Q: The target is a bacterial acetyltransferase: MHLFAKNSAKLTAYCRIIPEQDGVHIGRVLVTEEARGTGFAKKLMAQALTICQQQWQSENVYVQAQAYLQDFYQSLGFKPISEVYLEDGIPHLDMVKGE

The starting minibinder is: QFRVARPGDPSYEEDLRLIREFLEEQVGKSVRRALAAGYSPRIVLRRARAFLRYTLSPAAYARAKARGERTEVALSLFVEV

The two are predicted to dock like this:
């Protein structure tokens, strides 16, 4: 499932929502440079979480986050479930939001 | 303002076309940054292709995951937010 925002024929934000055996995974979270720092990524994620609750009630929601975004995901109710690890030399961690 | 695209939706093919254009643009920017930072062109291009393929083809993602391949290969140089 693709969730996105567009202005006319141009996307401004995107993410991917995939149901897995362990829960629902949100990934590929992207906003344009113009939309960064405006709160638009939080609006995208709030909509993604709403869809998850509507379609996959009682499922945990997971993200694989760059570590510098930990506070962003925590503001949405996600909590860390791994130590920080390097992926291609860039720090990441796994996070979960429950029902 | 927010839209969902899934197979069977009336606008799916048009939405997927717009999504592909956006992702190719964002991946292209990240590839340029990675090459400028001195990462191997072979590795960067292979990972960029995998990122696009597994994002835009749920079937390819599912098949690769069933084979035990790394399907969450992100270009970690992408800015997520």
């Amino acid at each position: 499932m693709h969730l996105f925002a567009k202005n006319s024929a141009k996307l401004t934000a995107y993410c991917r929502i995939i149901p897995e055996q362990d829960g629902v995974h949100i990934g590929r979270v992207l906003v344009t440079e113009e939309a960064r720092g405006t709160g638009f990524a939080k609006k995208l994620m709030a909509q993604a979480l709403t869809i998850c609750q509507q379609q996959w009630q009682s499922e945990n929601v997971y993200v694989q986050a760059q570590a510098y975004l930990q506070d962003f995901y925590q503001s949405l109710g996600f909590k860390p479930i791994s130590e920080v690890y390097l992926e291609d030399g860039i720090p990441h961690l796994d996070m979960v939001k429950g029902e | 303002q927010f839209r969902v695209a899934r197979p069977g939706d009336p606008s799916y093919e048009e939405d997927l076309r717009l999504i592909r254009e956006f992702l190719e643009e964002q991946v292209g920017k990240s590839v340029r940054r990675a090459l400028a930072a001195g990462y191997s062109p072979r590795i960067v291009l292979r990972r960029a292709r995998a990122f696009l393929r597994y994002t835009l083809s749920p079937a390819a993602y599912a098949r690769a995951k069933a084979r035990g391949e790394r399907t969450e290969v992100a270009l970690s140089l992408f800015v997520e937010v």

A: All structures and binding effects here are computed predictions, not measurements.

Q: Which way does affinity move with the binder swaps L16Y+F22D+R47H+Y54L?

A: Downward, in the prediction. In the binder's first helix, F22 lies against target L11, Y14, L30 and T32. Aspartate hydrogen-bonds to the L11 backbone but leaves the rest of that largely nonpolar patch. Binder H47 trades a salt bridge to target D88 for a hydrogen bond, Y16 only grazes target H2, and L54 keeps its backbone bond to target R16. Losing the ring at 22 is a plausible cause, though it isn't isolated.

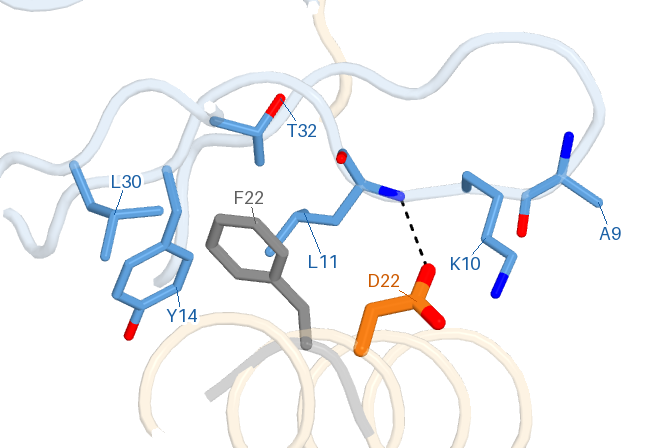
Binder F22D, with the old side chain gray, the new one orange, and target residues including L11, Y14, L30 and T32 blue. Dashes in these pictures mark polar contacts in a single prediction; the text follows the consensus of the predictions, so the two can differ.

Q: Is binding increased, decreased or unchanged by F22H+Y39I+F51L+E80I?

A: Decreased, as modelled. Binder H22 stays beside target L11 and T32 but loses target Y14 and L30, suggesting that a smaller, polar ring covers this patch poorly. Binder L51 still meets target R28, I39 loses a faint contact with target D88, and I80 settles against target V29 and L69. Any of these swaps may share the cost.

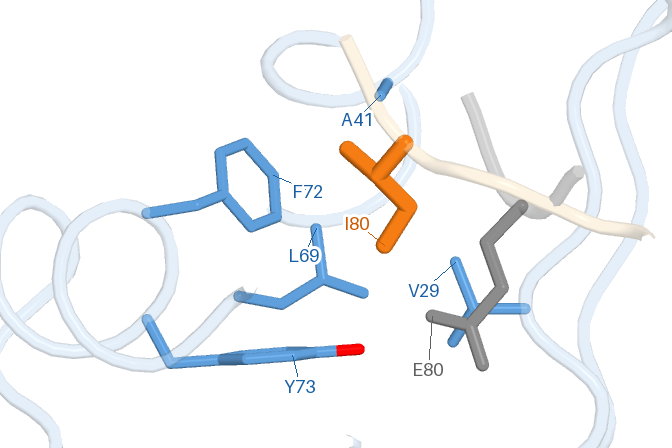
Binder E80I near target V29 and L69, with the old binder laid onto the new pose.

Q: Say the binder carries L18V+T71Y+L77A. Gain, loss or no real change?

A: No real change is predicted, so the starting design remains the parent. Binder position 18 shifts from target A9 to L11, while A77 gives up leucine's contact with target I90. Binder Y71 makes a backbone hydrogen bond to target R28. These differences may be minor, or may cancel.

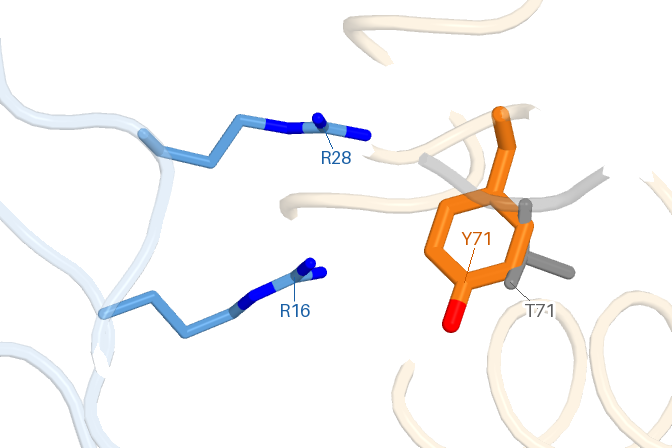
Binder T71Y near target R16 and R28, with the old binder overlaid on the new pose.

Q: Any binding penalty from Q1D+Q26R+A74L?

A: None is predicted, and no bonus either. Binder D1, like the glutamine before it, only skims target F4, A5 and K6, and L74 just brushes target D88. Binder R26 brings a positive charge near target R36, which would ordinarily repel, but the design as a whole tolerates it.

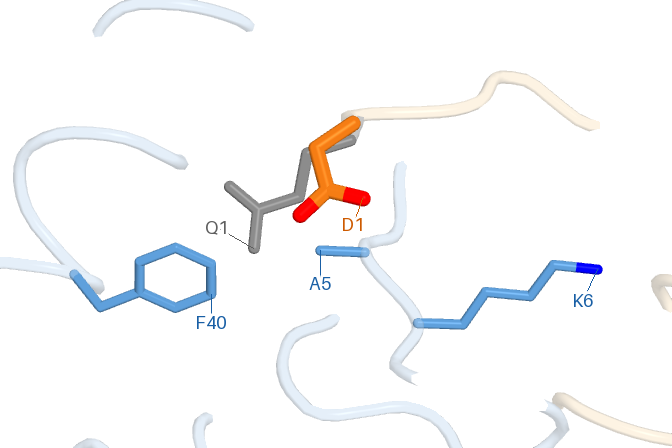
Binder Q1D with target A5, K6 and F40.

Q: In which direction does V4I+A74S+E80K take affinity?

A: Nowhere; predicted affinity stays put. On the binder's strand, the larger I4 keeps target M1 and also reaches target I51. Binder K80 goes from glancing contacts to a backbone hydrogen bond with target R36, while S74 hardly engages. Added contacts alone don't make a better design, and the parent stays.

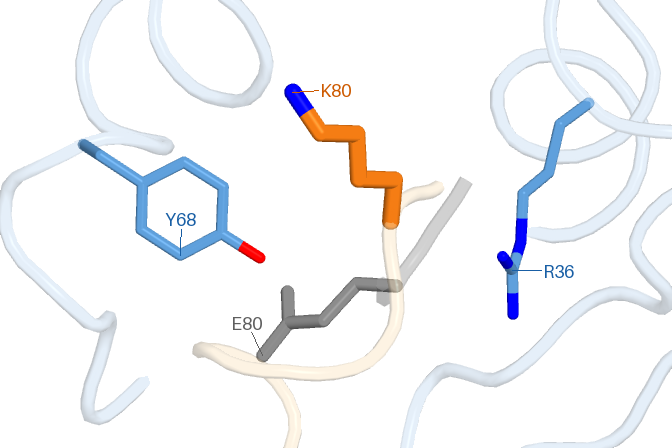
Binder E80K near target R36 and Y68, with the old binder overlaid on the new pose.

Q: How would you classify the effect of R3Y+Y39F+R70M+V73P on binding?

A: Increased, by the prediction, and this design becomes the parent. Binder R3 pairs its backbone with target F4 but holds a positive charge beside target K6. Tyrosine keeps the pairing and the packing against both without that repulsion, which may explain the gain. In the binder's loops, M70 gives up a salt bridge to target E87, while F39 and P73 touch the target only lightly. No swap can be credited alone.

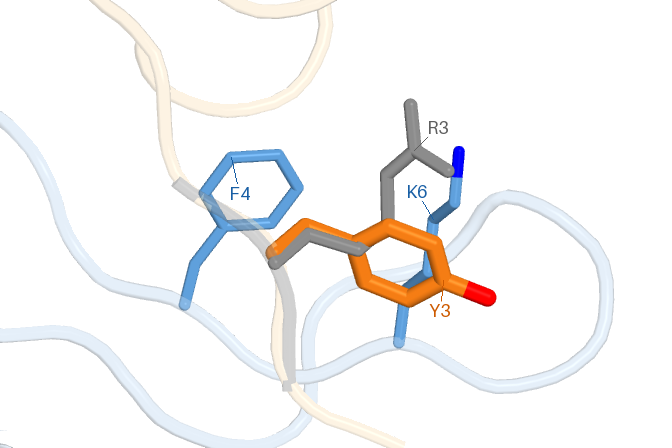
Binder R3Y beside target F4 and K6.

Q: Suppose P7D goes into this parent. Gain, loss or no real change?

A: No real change in computed binding, so it isn't kept. Neither proline nor aspartate at this binder loop position makes a lasting target contact, which probably leaves the new charge little to act on.

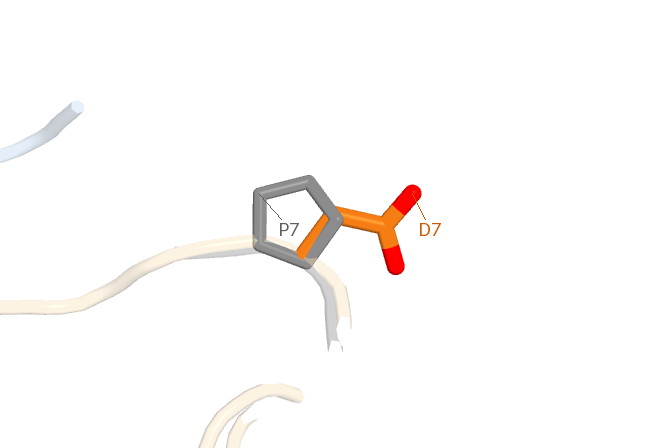
Binder P7D, with no target residue close enough to draw.

Q: Does L75Q carry a binding penalty?

A: Neither a penalty nor a bonus is expected. Binder L75 grazes target R28, and glutamine instead grazes target Q64, Q66 and H92. Neither seems engaged enough for the change in polarity to matter.

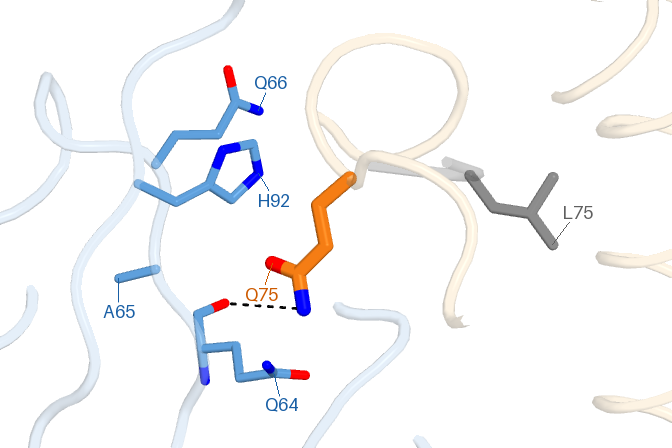
Binder L75Q near target Q64, Q66 and H92, with the old binder overlaid on the new pose.

Q: Where does affinity go with F2A+Y12T+L18H+R47K?

A: Downward, as computed. Binder F2 nestles among target A5, F40, K43, L44 and Q47. Alanine keeps only Q47 of those, adding target L3, and probably leaves the site underfilled. Binder H18 also loses target A9, and T12 loses a faint touch on target H2. Binder K47 preserves the salt bridge to target D88, making it a less likely cause.

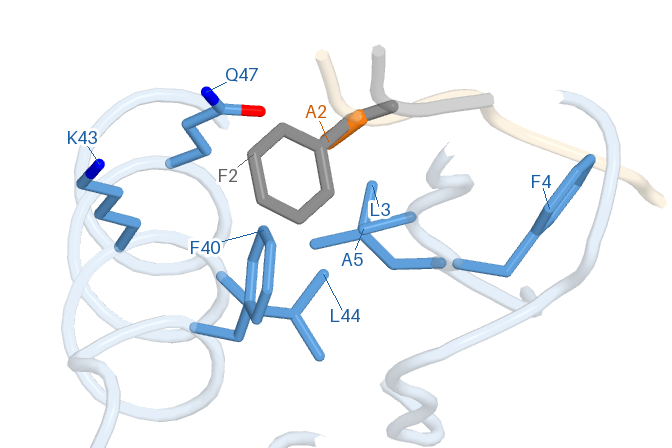
Binder F2A among target A5, F40, K43, L44 and Q47.

Q: Would you class binding with I19F as increased, decreased or unchanged?

A: Decreased, and the predicted drop is large. Binder I19, in the first helix, fits between target H2, F4, L11 and Y14. Phenylalanine retains only F4 and Y14. Nearby, binder A5 and L16 lose their packing against target H2, and binder D15 loses target F4. This lone swap is responsible, presumably because the bulky ring unsettles a site that suits a compact, branched side chain.

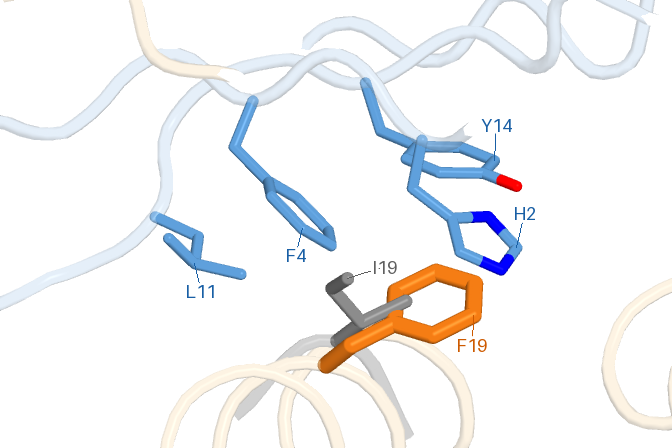
Binder I19F among target H2, F4, L11 and Y14.

Q: Say Y3G+R47A+E72P goes in. Gain, loss or neither?

A: A predicted loss. Binder G3 keeps the backbone pairing but has no side chain to lay against target F4 and K6. Binder A47 loses the salt bridge to target D88, and P72 loses those to target R16 and R28. Packing and charge pairing go together here, so their shares can't be separated.

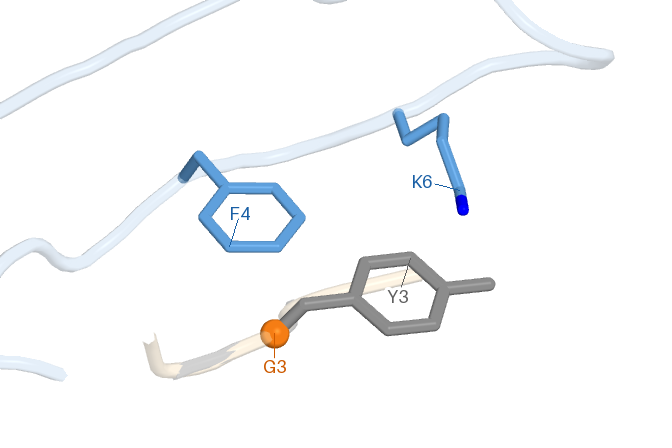
Binder Y3G beside target F4 and K6.

Q: Is there any binding penalty from V4S+L18E+K65Y+A74N?

A: Yes, a modelled penalty. Binder E18 exchanges nonpolar contact with target A9 for a salt bridge to target K6. In the binder's third helix, Y65 rests against target E20 but can't pair charges as lysine does. Binder S4 still meets target M1, and N74 touches target E87 as well as D88. The new interactions apparently don't repay what is lost.

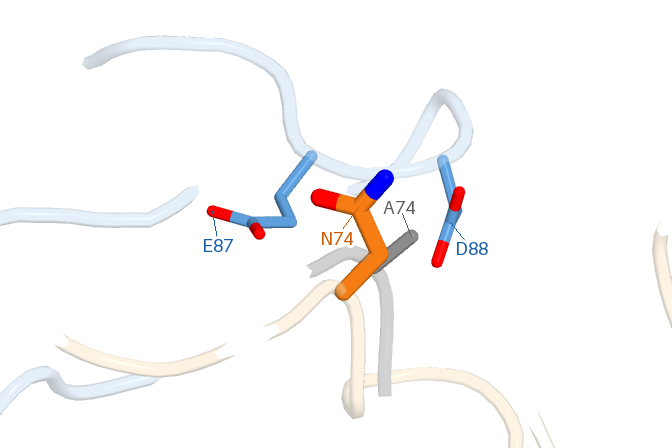
Binder A74N beside target E87 and D88.

Q: Which way does A34R move affinity?

A: Upward, by a large predicted margin, making this the new parent. Direct contacts don't explain it, since neither alanine nor arginine at this first-helix position steadily touches the target. Elsewhere, binder F22 gains target A13, Q26 gains target L30, and R47 forms a salt bridge to target E87, while some contacts with target R16 and I18 disappear. An indirect effect on the binder's shape or seating is possible.

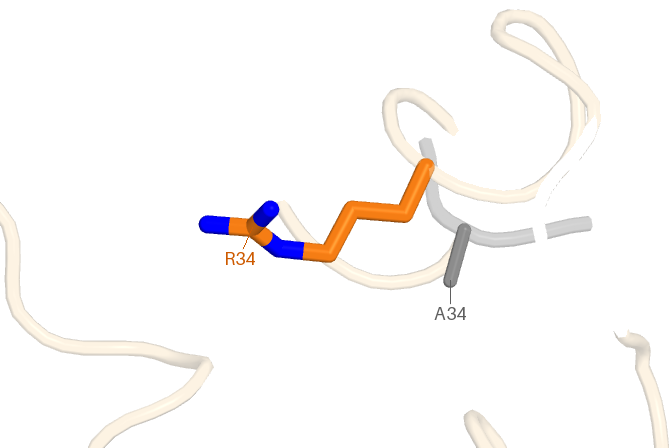
Binder A34R, with no target residue near enough to show.

Q: Is binding increased, decreased or unchanged with L18M+F22G+E80I?

A: Decreased, in the prediction. Binder F22 spans target L11, T12, A13, Y14 and L30; glycine leaves almost all of that bare and may also weaken the helix. Binder I80 keeps the backbone bonds that the parent makes with target V29 and V31 but loses target L30. Binder M18 reaches beyond target A9 to F4, K6 and K10, evidently without making up the difference.

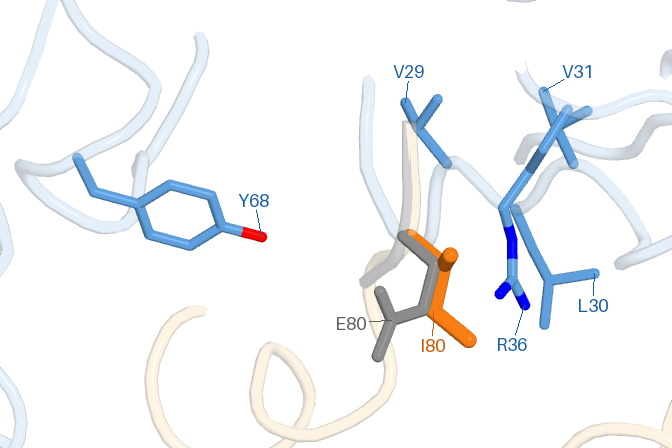
Binder E80I with target V29, L30, V31 and R36.

Q: Suppose the binder takes P7D+G28P+R47L. Gain, loss or no real change?

A: A computed gain, and all three swaps pass into the new parent. In the binder's second helix, L47 gives up salt bridges to target E87 and D88 but lies against D88, while binder R46 takes over the pairing with that aspartate. Binder P73 also gains packing and a backbone hydrogen bond with target H92. Binder positions 7 and 28 stay off the target. P7D alone is neutral on an earlier parent, which points toward G28P, R47L or the combination.

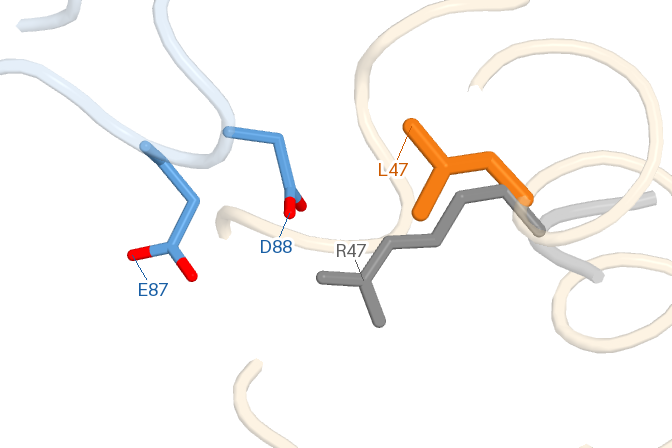
Binder R47L beside target E87 and D88.

Q: Any binding penalty from Y3L+Y12F+F22W+R46F?

A: Yes, a penalty is predicted. Binder F46 loses the salt bridge to target D88, so neither 46 nor 47 offers that acidic loop a positive charge, a plausible cause. Binder L3 and W22 keep their predecessors' contacts, with W22 adding a hydrogen bond to the target L11 backbone, though either could fit less well. Binder F12 loses only a slight touch on target H2.

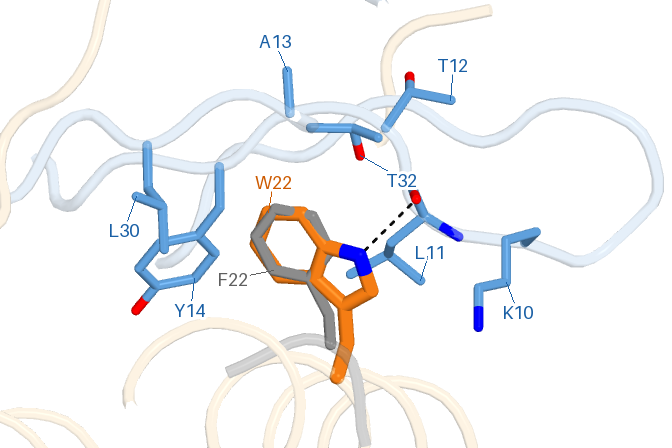
Binder F22W with target L11, T12, A13, Y14 and L30.

Q: Which design comes out best overall?

A: The one carrying R3Y+P7D+G28P+A34R+Y39F+R47L+R70M+V73P. It is predicted to bind far better than the start, and its interface is modelled with confidence.

Its sequence is: QFYVARDGDPSYEEDLRLIREFLEEQVPKSVRRRLAAGFSPRIVLRLARAFLRYTLSPAAYARAKARGEMTEPALSLFVEV

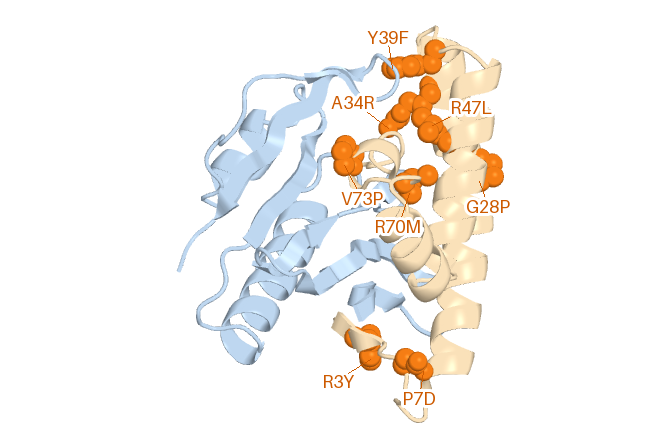
The whole final complex, with the target pale blue, the binder pale orange, and side chains that differ from the start as orange spheres.

Q: So what does this target want from a binder?

A: The predictions favor a binder strand whose backbone pairs with target H2 and F4, with a large hydrophobe at position 2 against target F40 and L44, and an uncharged aromatic at 3 beside target K6. On the binder's first helix, they favor compact isoleucine at 19 and phenylalanine at 22, covering the patch around target L11 and Y14. Arginine at 34 is strongly favored, for reasons that remain unclear.

Around that core, the best design matches charges: binder R46 with target D88, K65 with target E20, E72 with target R28, and E80 with target R36. The binder's tail also makes backbone bonds to target V29, V31 and G37, while its P73 sits against target Y85 and H92.

The clearest thing to avoid is phenylalanine at binder position 19. Less certainly, since those swaps come in groups, the predictions argue against stripping the side chains at 2 or 3, making 22 small or polar, and leaving target D88 or E20 without a positive partner.